Biochemist: The target is a bacterial dinitrogenase iron-molybdenum cofactor protein: MKVAFAIEAGDGLNAQVCPNFGRAPRFLIVDSKDNSTEVLENKAAQEAHGAGTGAAAMISKHGVQAIVAGRFGPKAFDALSAAEIAMYEAPADQTVKTVLVQIQAGTLKKL

The starting nanobody, numbered sequentially, is: QVQLVESGGGLVQPGRSLRLSCAASGYTNPPILMAWYRQAPGKQRELVASIFKDGGTNYADSVKGRFTISRDNGKNTVYLQMNSLKPEDTAVYYCNVLLTDYWGQGTQVTVSS

Co-folded model of the target and the binder:
């Protein structure tokens, strides 16, 4: 299972969750199948328009089943929903590690 | 093929200790996050403790100070040292690996006089 995290600059699992999905500088992809992580630069973050839909397309191409961010704009929500990618909201000041514990506990808000 | 095997449960008196083990086979790389859950009769399964491969730990409030999670990354094995056991700790204990639906048979812990 692949879960992506919208992240600020940072060191893998210690990176902070980004408040805005489409404007996040990077995504961290956690793959539970092989216990690997991958960092993906978000080229859509600098677009004047369509950052959310551009980010959603990028995430979809990587075979992601779920995405975590502080919030999702309406166009990003629609695009991620159409791609059947589950969306989770996390407070933006939390690290990926903290959010992973919340996922494991079943306490993370799913949209 | 992933398999999770829990062991170390038993019947003990209140105030005693037990040490649980869970061997996770079928992984090439150490799991990112391993955890212990427990389920008492008629209740939902709840997270007890978790440990990252780098050693970071988290505990449910009900077990803090009494339980200690540890792991051996070379063996893909996670442990739960349970001290000062209470009747409320009576449950089937399961281990799990993050973002997976693989569950073992569990190990029964019964704390009763």
């Amino acid at each position: 299972m692949k879960v992506a995290f919208a992240i600020e600059a940072g060191d893998g699992l210690n990176a902070q969750v980004c408040p805005n999905f489409g404007r996040a500088p990077r995504f961290l992809i956690v793959d539970s199948k092989d216990n690997s992580t991958e960092v993906l630069e978000n080229k859509a973050a600098q677009e004047a328009h369509g950052a959310g839909t551009g980010a959603a397309a990028m995430i979809s191409k990587h075979g992601v089943q779920a995405i975590v961010a502080g919030r999702f704009g309406p166009k990003a929500f629609d695009a991620l929903s159409a791609a059947e990618i589950a969306m989770y909201e996390a407070p933006a000041d939390q690290t990926v590690k903290t959010v992973l514990v919340q996922i494991q506990a079943g306490t993370l808000k799913k949209l | 093929q992933v398999q999770l095997v829990e062991s170390g449960g038993g019947l003990v008196q209140p105030g005693r200790s037990l040490r649980l083990s869970c061997a996770a086979s079928g992984y090439t790389n150490p799991p990112i996050l391993m955890a212990w859950y427990r389920q008492a009769p008629g209740k939902q399964r709840e997270l007890v403790a978790s440990i990252f491969k780098d050693g970071g730990t988290n505990y449910a409030d009900s077990v803090k100070g009494r339980f200690t999670i540890s792991r051996d990354n070379g063996k893909n094995t996670v442990y739960l040292q349970m001290n000062s056991l209470k009747p409320e700790d009576t449950a089937v204990y399961y281990c799990n690996v993050l973002l997976t639906d693989y569950w073992g048979q569990g190990t029964q812990v019964t704390v009763s006089s």

Structural biologist: All structures and binding effects here are predictions from evaluating modelled interfaces, not measurements.

Biochemist: What does N29L+L33Q do in CDR1? N29 hydrogen-bonds to target D34 and N35, while L33 packs against target L100, V101 and Q104.

Structural biologist: Predicted binding is reduced. L29 loses the D34 bond, and Q33 only grazes that largely hydrophobic helix face, probably being too polar for it. The starting design remains the parent.

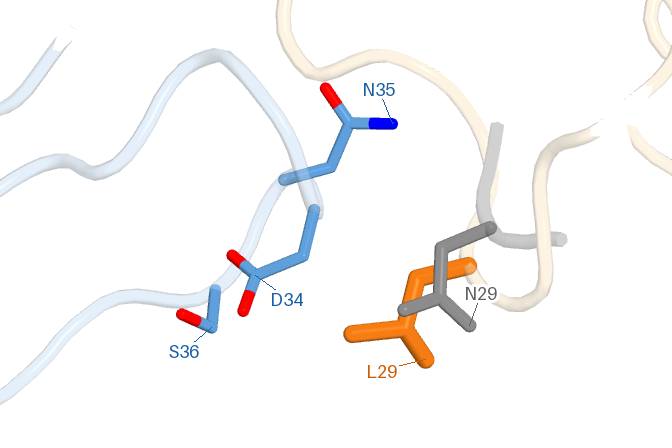
N29L beside target D34, N35 and S36, with the old side chain gray, the new orange and target residues blue. Only one of the repeated predictions is pictured each time, with dashes for its possible hydrogen bonds; the discussion ignores those that don't recur across predictions.

Biochemist: And S50G+L98P? S50 in CDR2 brushes target V101 and Q104; L98 in CDR3 rests on target L100.

Structural biologist: The modelled interface deteriorates sharply, with no reliable placement. Glycine's flexibility or proline's rigidity might disturb the backbone.

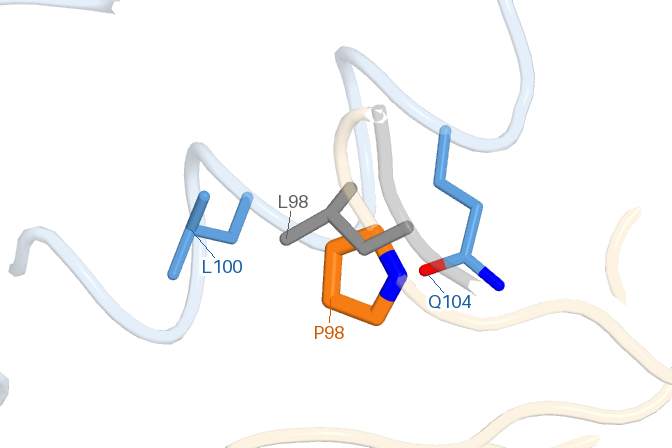
L98P with target L100 and Q104.

Biochemist: N29Y+L99W? Besides N29, this replaces a CDR3 leucine touching target M1, V3 and S32.

Structural biologist: It is a poorer predicted binder. W99 reaches more hydrophobic surface, including target F5 and I103, but the backbone bond to S32 goes, as does position 29's bond to D34. Extra packing apparently doesn't compensate.

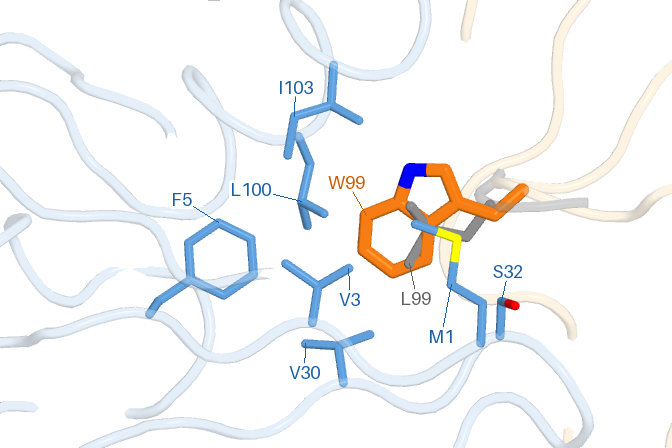
L99W among target M1, V3, F5, V30, S32, L100 and I103.

Biochemist: What about P30Q+I32Y+N96Q? I32 packs and backbone-bonds against target N35, which P30 skims; N96 skims target Q104.

Structural biologist: Predicted binding is greatly reduced. Y32 extends to target L13 and T37, while nanobody F52 leaves target L100. The bulky ring may shift the fit.

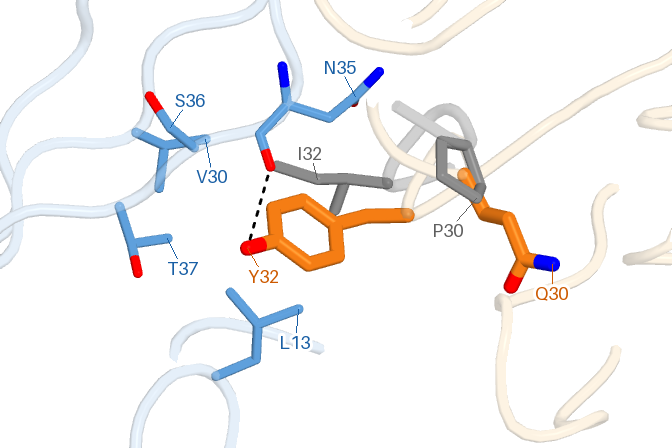
I32Y and P30Q near target L13, N35 and T37.

Biochemist: Y27V+V97I? Y27 lightly touches target S32 and N35, and V97 target Q104.

Structural biologist: Predicted binding is essentially unchanged, so the parent stays. Neither new side chain engages firmly, suggesting one marginal contact is traded for another.

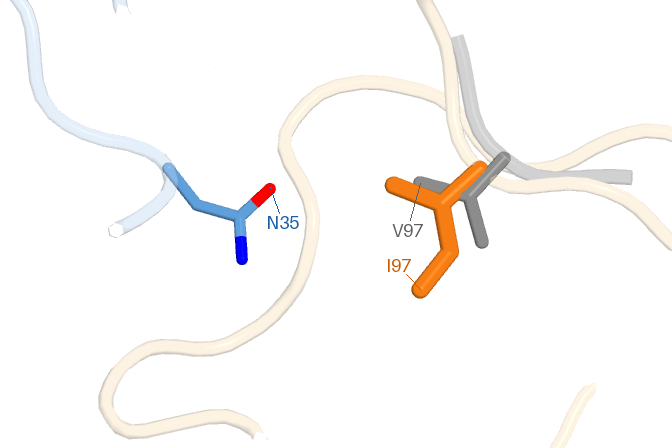
V97I with target N35.

Biochemist: How does G56T+L99Y fare? G56 in CDR2 has no consistent partner, and L99 sits on target M1, V3 and S32.

Structural biologist: The modelled interface improves, making this the parent. T56 hydrogen-bonds to target K97. Y99 adds packing on target V30, L100 and I103 and bonds to V30's backbone. Tyrosine plausibly suits a greasy patch with an exposed backbone group, though either swap could be responsible.

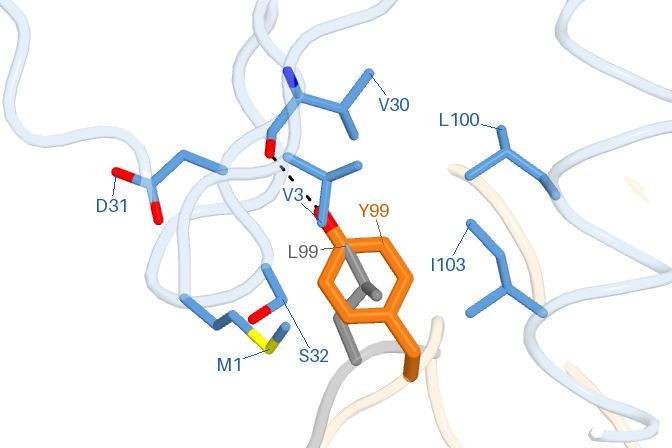
L99Y among target M1, V3, V30, S32, L100 and I103.

Biochemist: F52Y+D54Q+T56Q, in CDR2? F52 packs against target L13, K97, L100 and V101; D54 forms a salt bridge with K97, and T56 hydrogen-bonds to it.

Structural biologist: It is a much poorer predicted binder, with no dependable pose. Removing the charge opposite the lysine and adding a hydroxyl to a hydrophobic contact could both hurt.

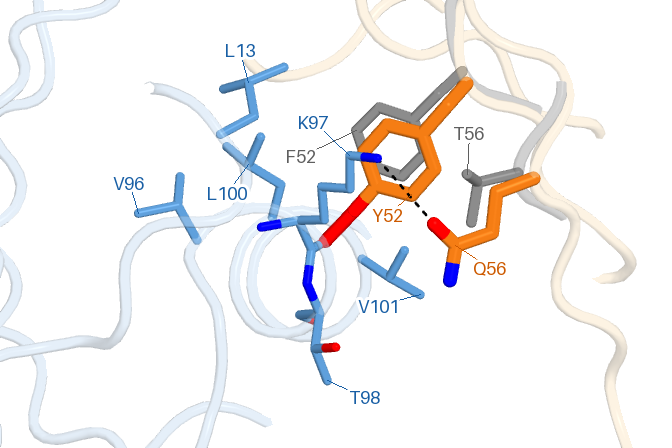
F52Y and T56Q near target L13, K97, L100 and V101.

Biochemist: N29S+I32V+S50G? N29 bonds to target D34, I32 lies against target N35, and S50 grazes the helix.

Structural biologist: Predicted binding is substantially reduced. S29 loses its bond, G50 makes no lasting contact, and V32 keeps hold of N35. Both designs with glycine at 50 fare badly, hinting that a side chain matters there.

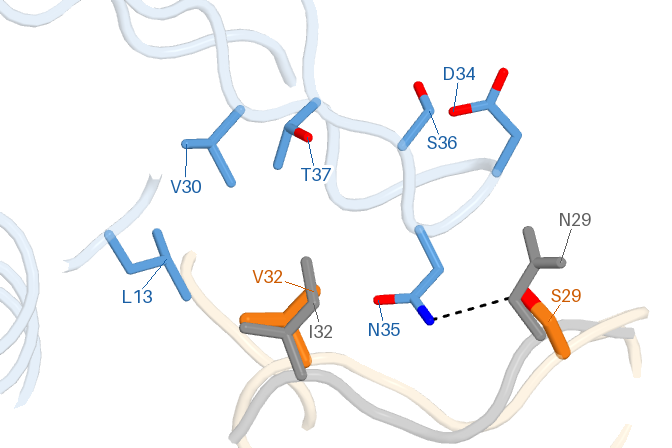
I32V and N29S near target L13, D34 and N35.

Biochemist: Take N29S+F52R+N58E. Alongside N29's bond and F52's hydrophobic cluster, N58 touches target V101.

Structural biologist: The modelled interface deteriorates badly, leaving the pose uncertain. Arginine would bring charge into that cluster, close to target K97, which is probably unfavorable.

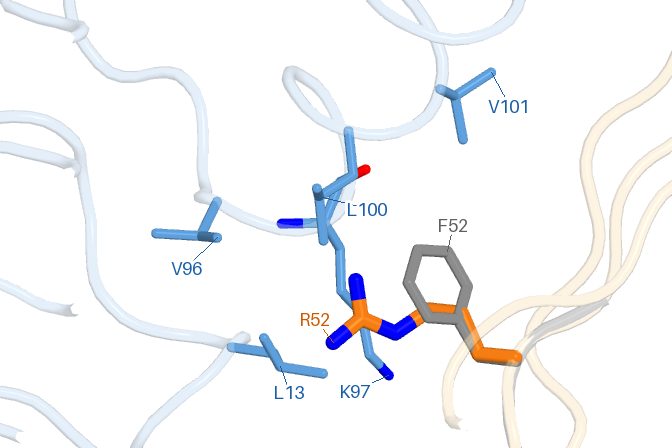
F52R, laid onto the parent's pose, with target L13, K97, L100 and V101.

Biochemist: And F52Q+N58L, at those same two contacts with target V101?

Structural biologist: Predicted binding is greatly reduced, again without a trustworthy pose. Every F52 replacement adds polarity, suggesting this spot prefers a nonpolar ring, though none is tested alone.

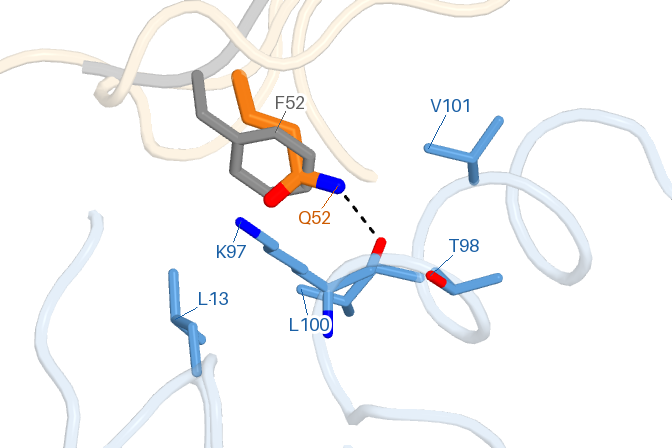
F52Q with target L13, K97, L100 and V101.

Biochemist: P30G+I32L+A35S? P30 and I32 adjoin target N35, and nanobody A35 just reaches target Q104.

Structural biologist: This is a far poorer predicted binder. G30 bonds to N35 and S35 to Q104, but nanobody L47 and L98 lose their Q104 contacts and Y99 its bond to target V30. Local gains seem to cost the fit elsewhere.

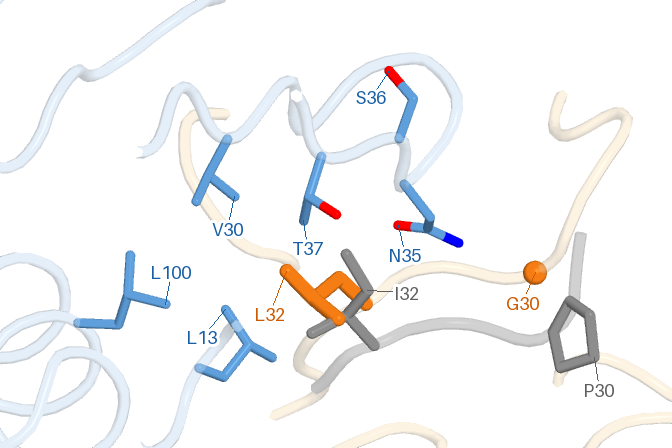
I32L and P30G near target L13, N35 and S36.

Biochemist: N29S+P31L+S50L? N29 holds target D34's backbone, P31 skims target N35, and S50 skims target V101 and Q104.

Structural biologist: Predicted binding is improved, and all three swaps enter the parent. L50 packs against V101 and Q104, perhaps filling space serine leaves empty. Nanobody Y37, V97 and Y99 gain bonds to Q104. S29 and L31 hardly touch the target, so the D34 bond looks dispensable.

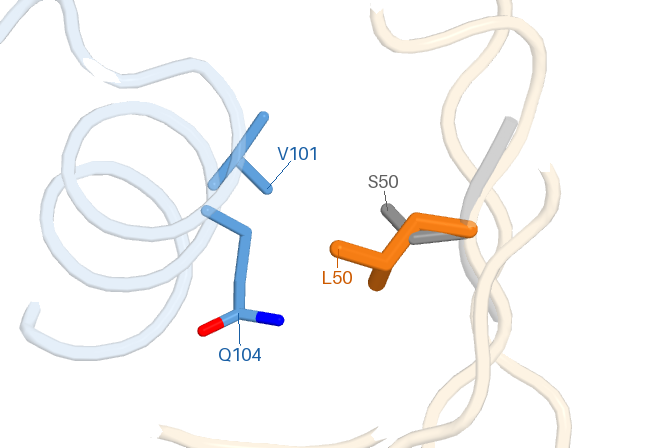
S50L with target V101 and Q104.

Biochemist: What of Y27S+L31F+T100H? Y27 and L31 graze target N35; nanobody T100, in CDR3, has no steady partner.

Structural biologist: It is a better predicted binder and becomes the parent. S27 hydrogen-bonds to N35, F31 packs against it, and the backbones of nanobody S29 and P30 bond to it too. H100 packs on target Q104 and bonds to its backbone. A smaller residue 27 may let CDR1 settle closer, though the swaps' contributions can't be separated.

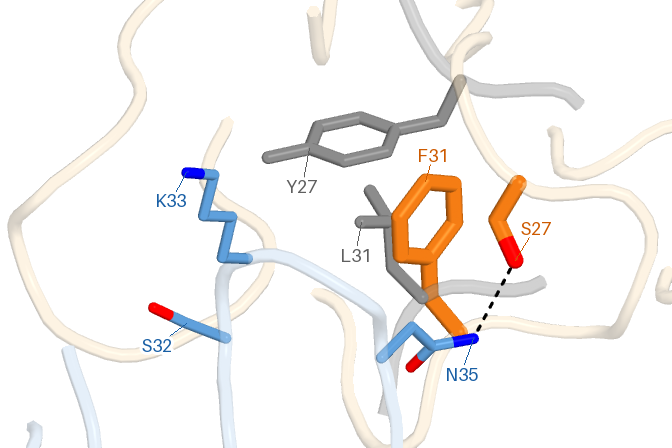
Y27S and L31F near target S32, K33 and N35.

Biochemist: S29R+F31Y+L98Y? S29 bonds to target N35, F31 packs there, and L98 now touches target S32.

Structural biologist: The modelled interface deteriorates markedly. R29 gains a salt bridge to target D34 and Y98 packs more widely, but nanobody residues 29, 30 and 32 lose their backbone bonds to N35. That network appears more valuable than the charge pair.

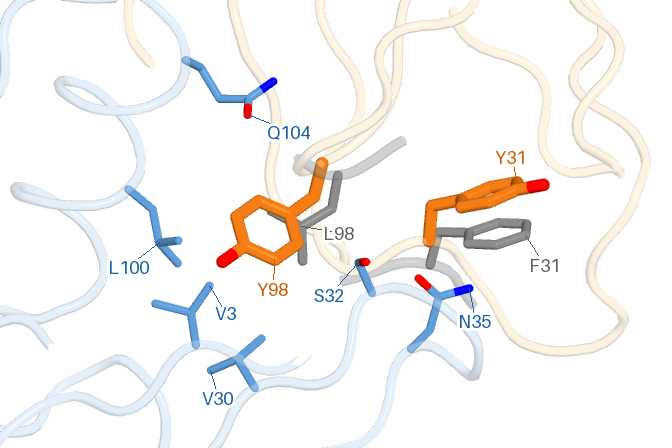
L98Y and F31Y near target V30, S32, N35 and L100.

Biochemist: I32Y+N96Y+Y99Q? I32 contacts target N35 and S36, N96 bonds to target Q104, and Y99 covers the patch around target V3.

Structural biologist: Predicted binding is strongly reduced. Y32 reaches target T37, but Y96 loses the Q104 bond and Q99 leaves the hydrophobic patch for target S32 and K33, likely a costly retreat.

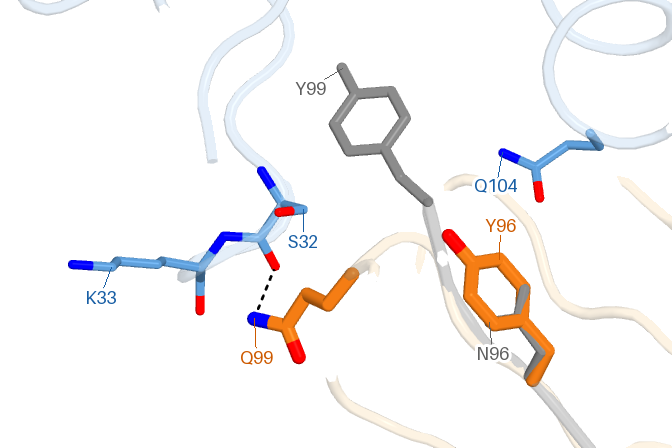
Y99Q and N96Y with target S32, K33 and Q104, the parent laid onto the new pose.

Biochemist: Y99S+D101E? Y99 covers that patch, and nanobody D101 bonds to target M1 and S32.

Structural biologist: The result is a poorer predicted binder. S99 only brushes S32 and E101 finds no stable partner. Serine is presumably too small, and glutamate too long.

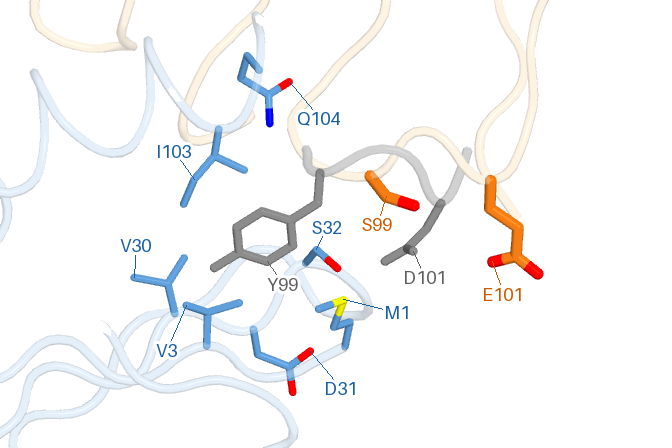
Y99S and D101E near target M1, V3, V30 and S32.

Biochemist: L33I+L98I+Y99H? L33 rests on target Q104, L98 on target S32, and Y99 reaches target V30 and I103.

Structural biologist: The modelled interface deteriorates severely. Both isoleucines pick up target L100, but H99 misses V30 and I103, and nanobody S27 releases target N35. Histidine's shorter reach may contribute, though the contacts don't explain so large a drop.

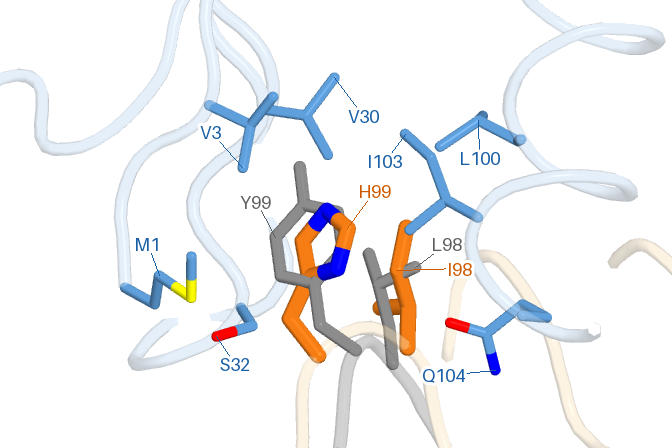
Y99H and L98I near target V3, V30, S32, L100 and I103.

Biochemist: S27Y+Y99L+H100T restores starting residues. S27 holds target N35, Y99 the hydrophobic patch, and H100 target Q104. What happens?

Structural biologist: Predicted binding is reduced, so the parent stands. Y27 bonds to the backbone of target S32 and K33, but L99 packs only against target V3, and T100 leaves Q104. The weaker CDR3 grip probably outweighs CDR1's gain.

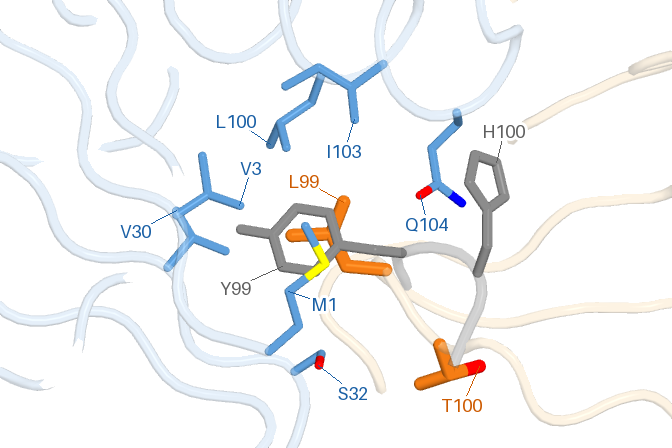
Y99L and H100T near target V3, V30, S32 and Q104.

Biochemist: Which design is best overall?

Structural biologist: The one carrying Y27S+N29S+P31F+S50L+G56T+L99Y+T100H, a far better predicted binder than the start, with a confidently modelled interface: QVQLVESGGGLVQPGRSLRLSCAASGSTSPFILMAWYRQAPGKQRELVALIFKDGTTNYADSVKGRFTISRDNGKNTVYLQMNSLKPEDTAVYYCNVLYHDYWGQGTQVTVSS

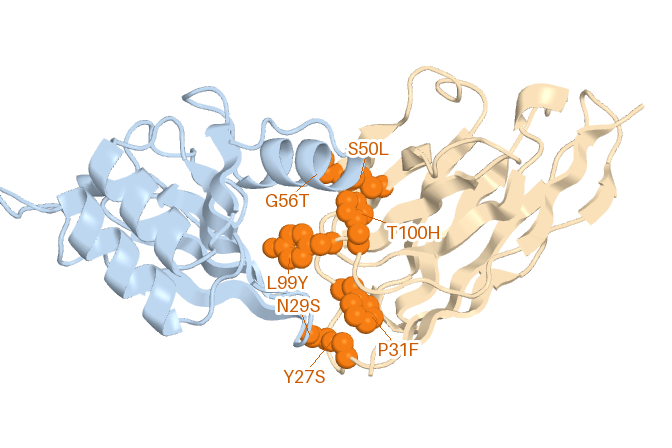
The whole final complex, target pale blue and nanobody pale orange, with side chains differing from the start as orange spheres.

Biochemist: What does this target want from a binder?

Structural biologist: With the caveat that swaps always come in groups, the predictions favor CDR1 hugging target N35, using small polar residues at 27 and 29, phenylalanine at 31, and the original P30 and I32. Against the target helix, they favor hydrophobic L33, L50 and F52, with D54 and T56 meeting target K97, and Y37, N96 and H100 hydrogen-bonding to target Q104. In CDR3, they favor keeping L98 and D101, with tyrosine at 99 covering target M1, V3, V30 and I103.

They disfavor glycine at 50, polar replacements for F52, smaller residues at 99, and extra contacts gained at the expense of the hydrogen bonds around target N35 and Q104.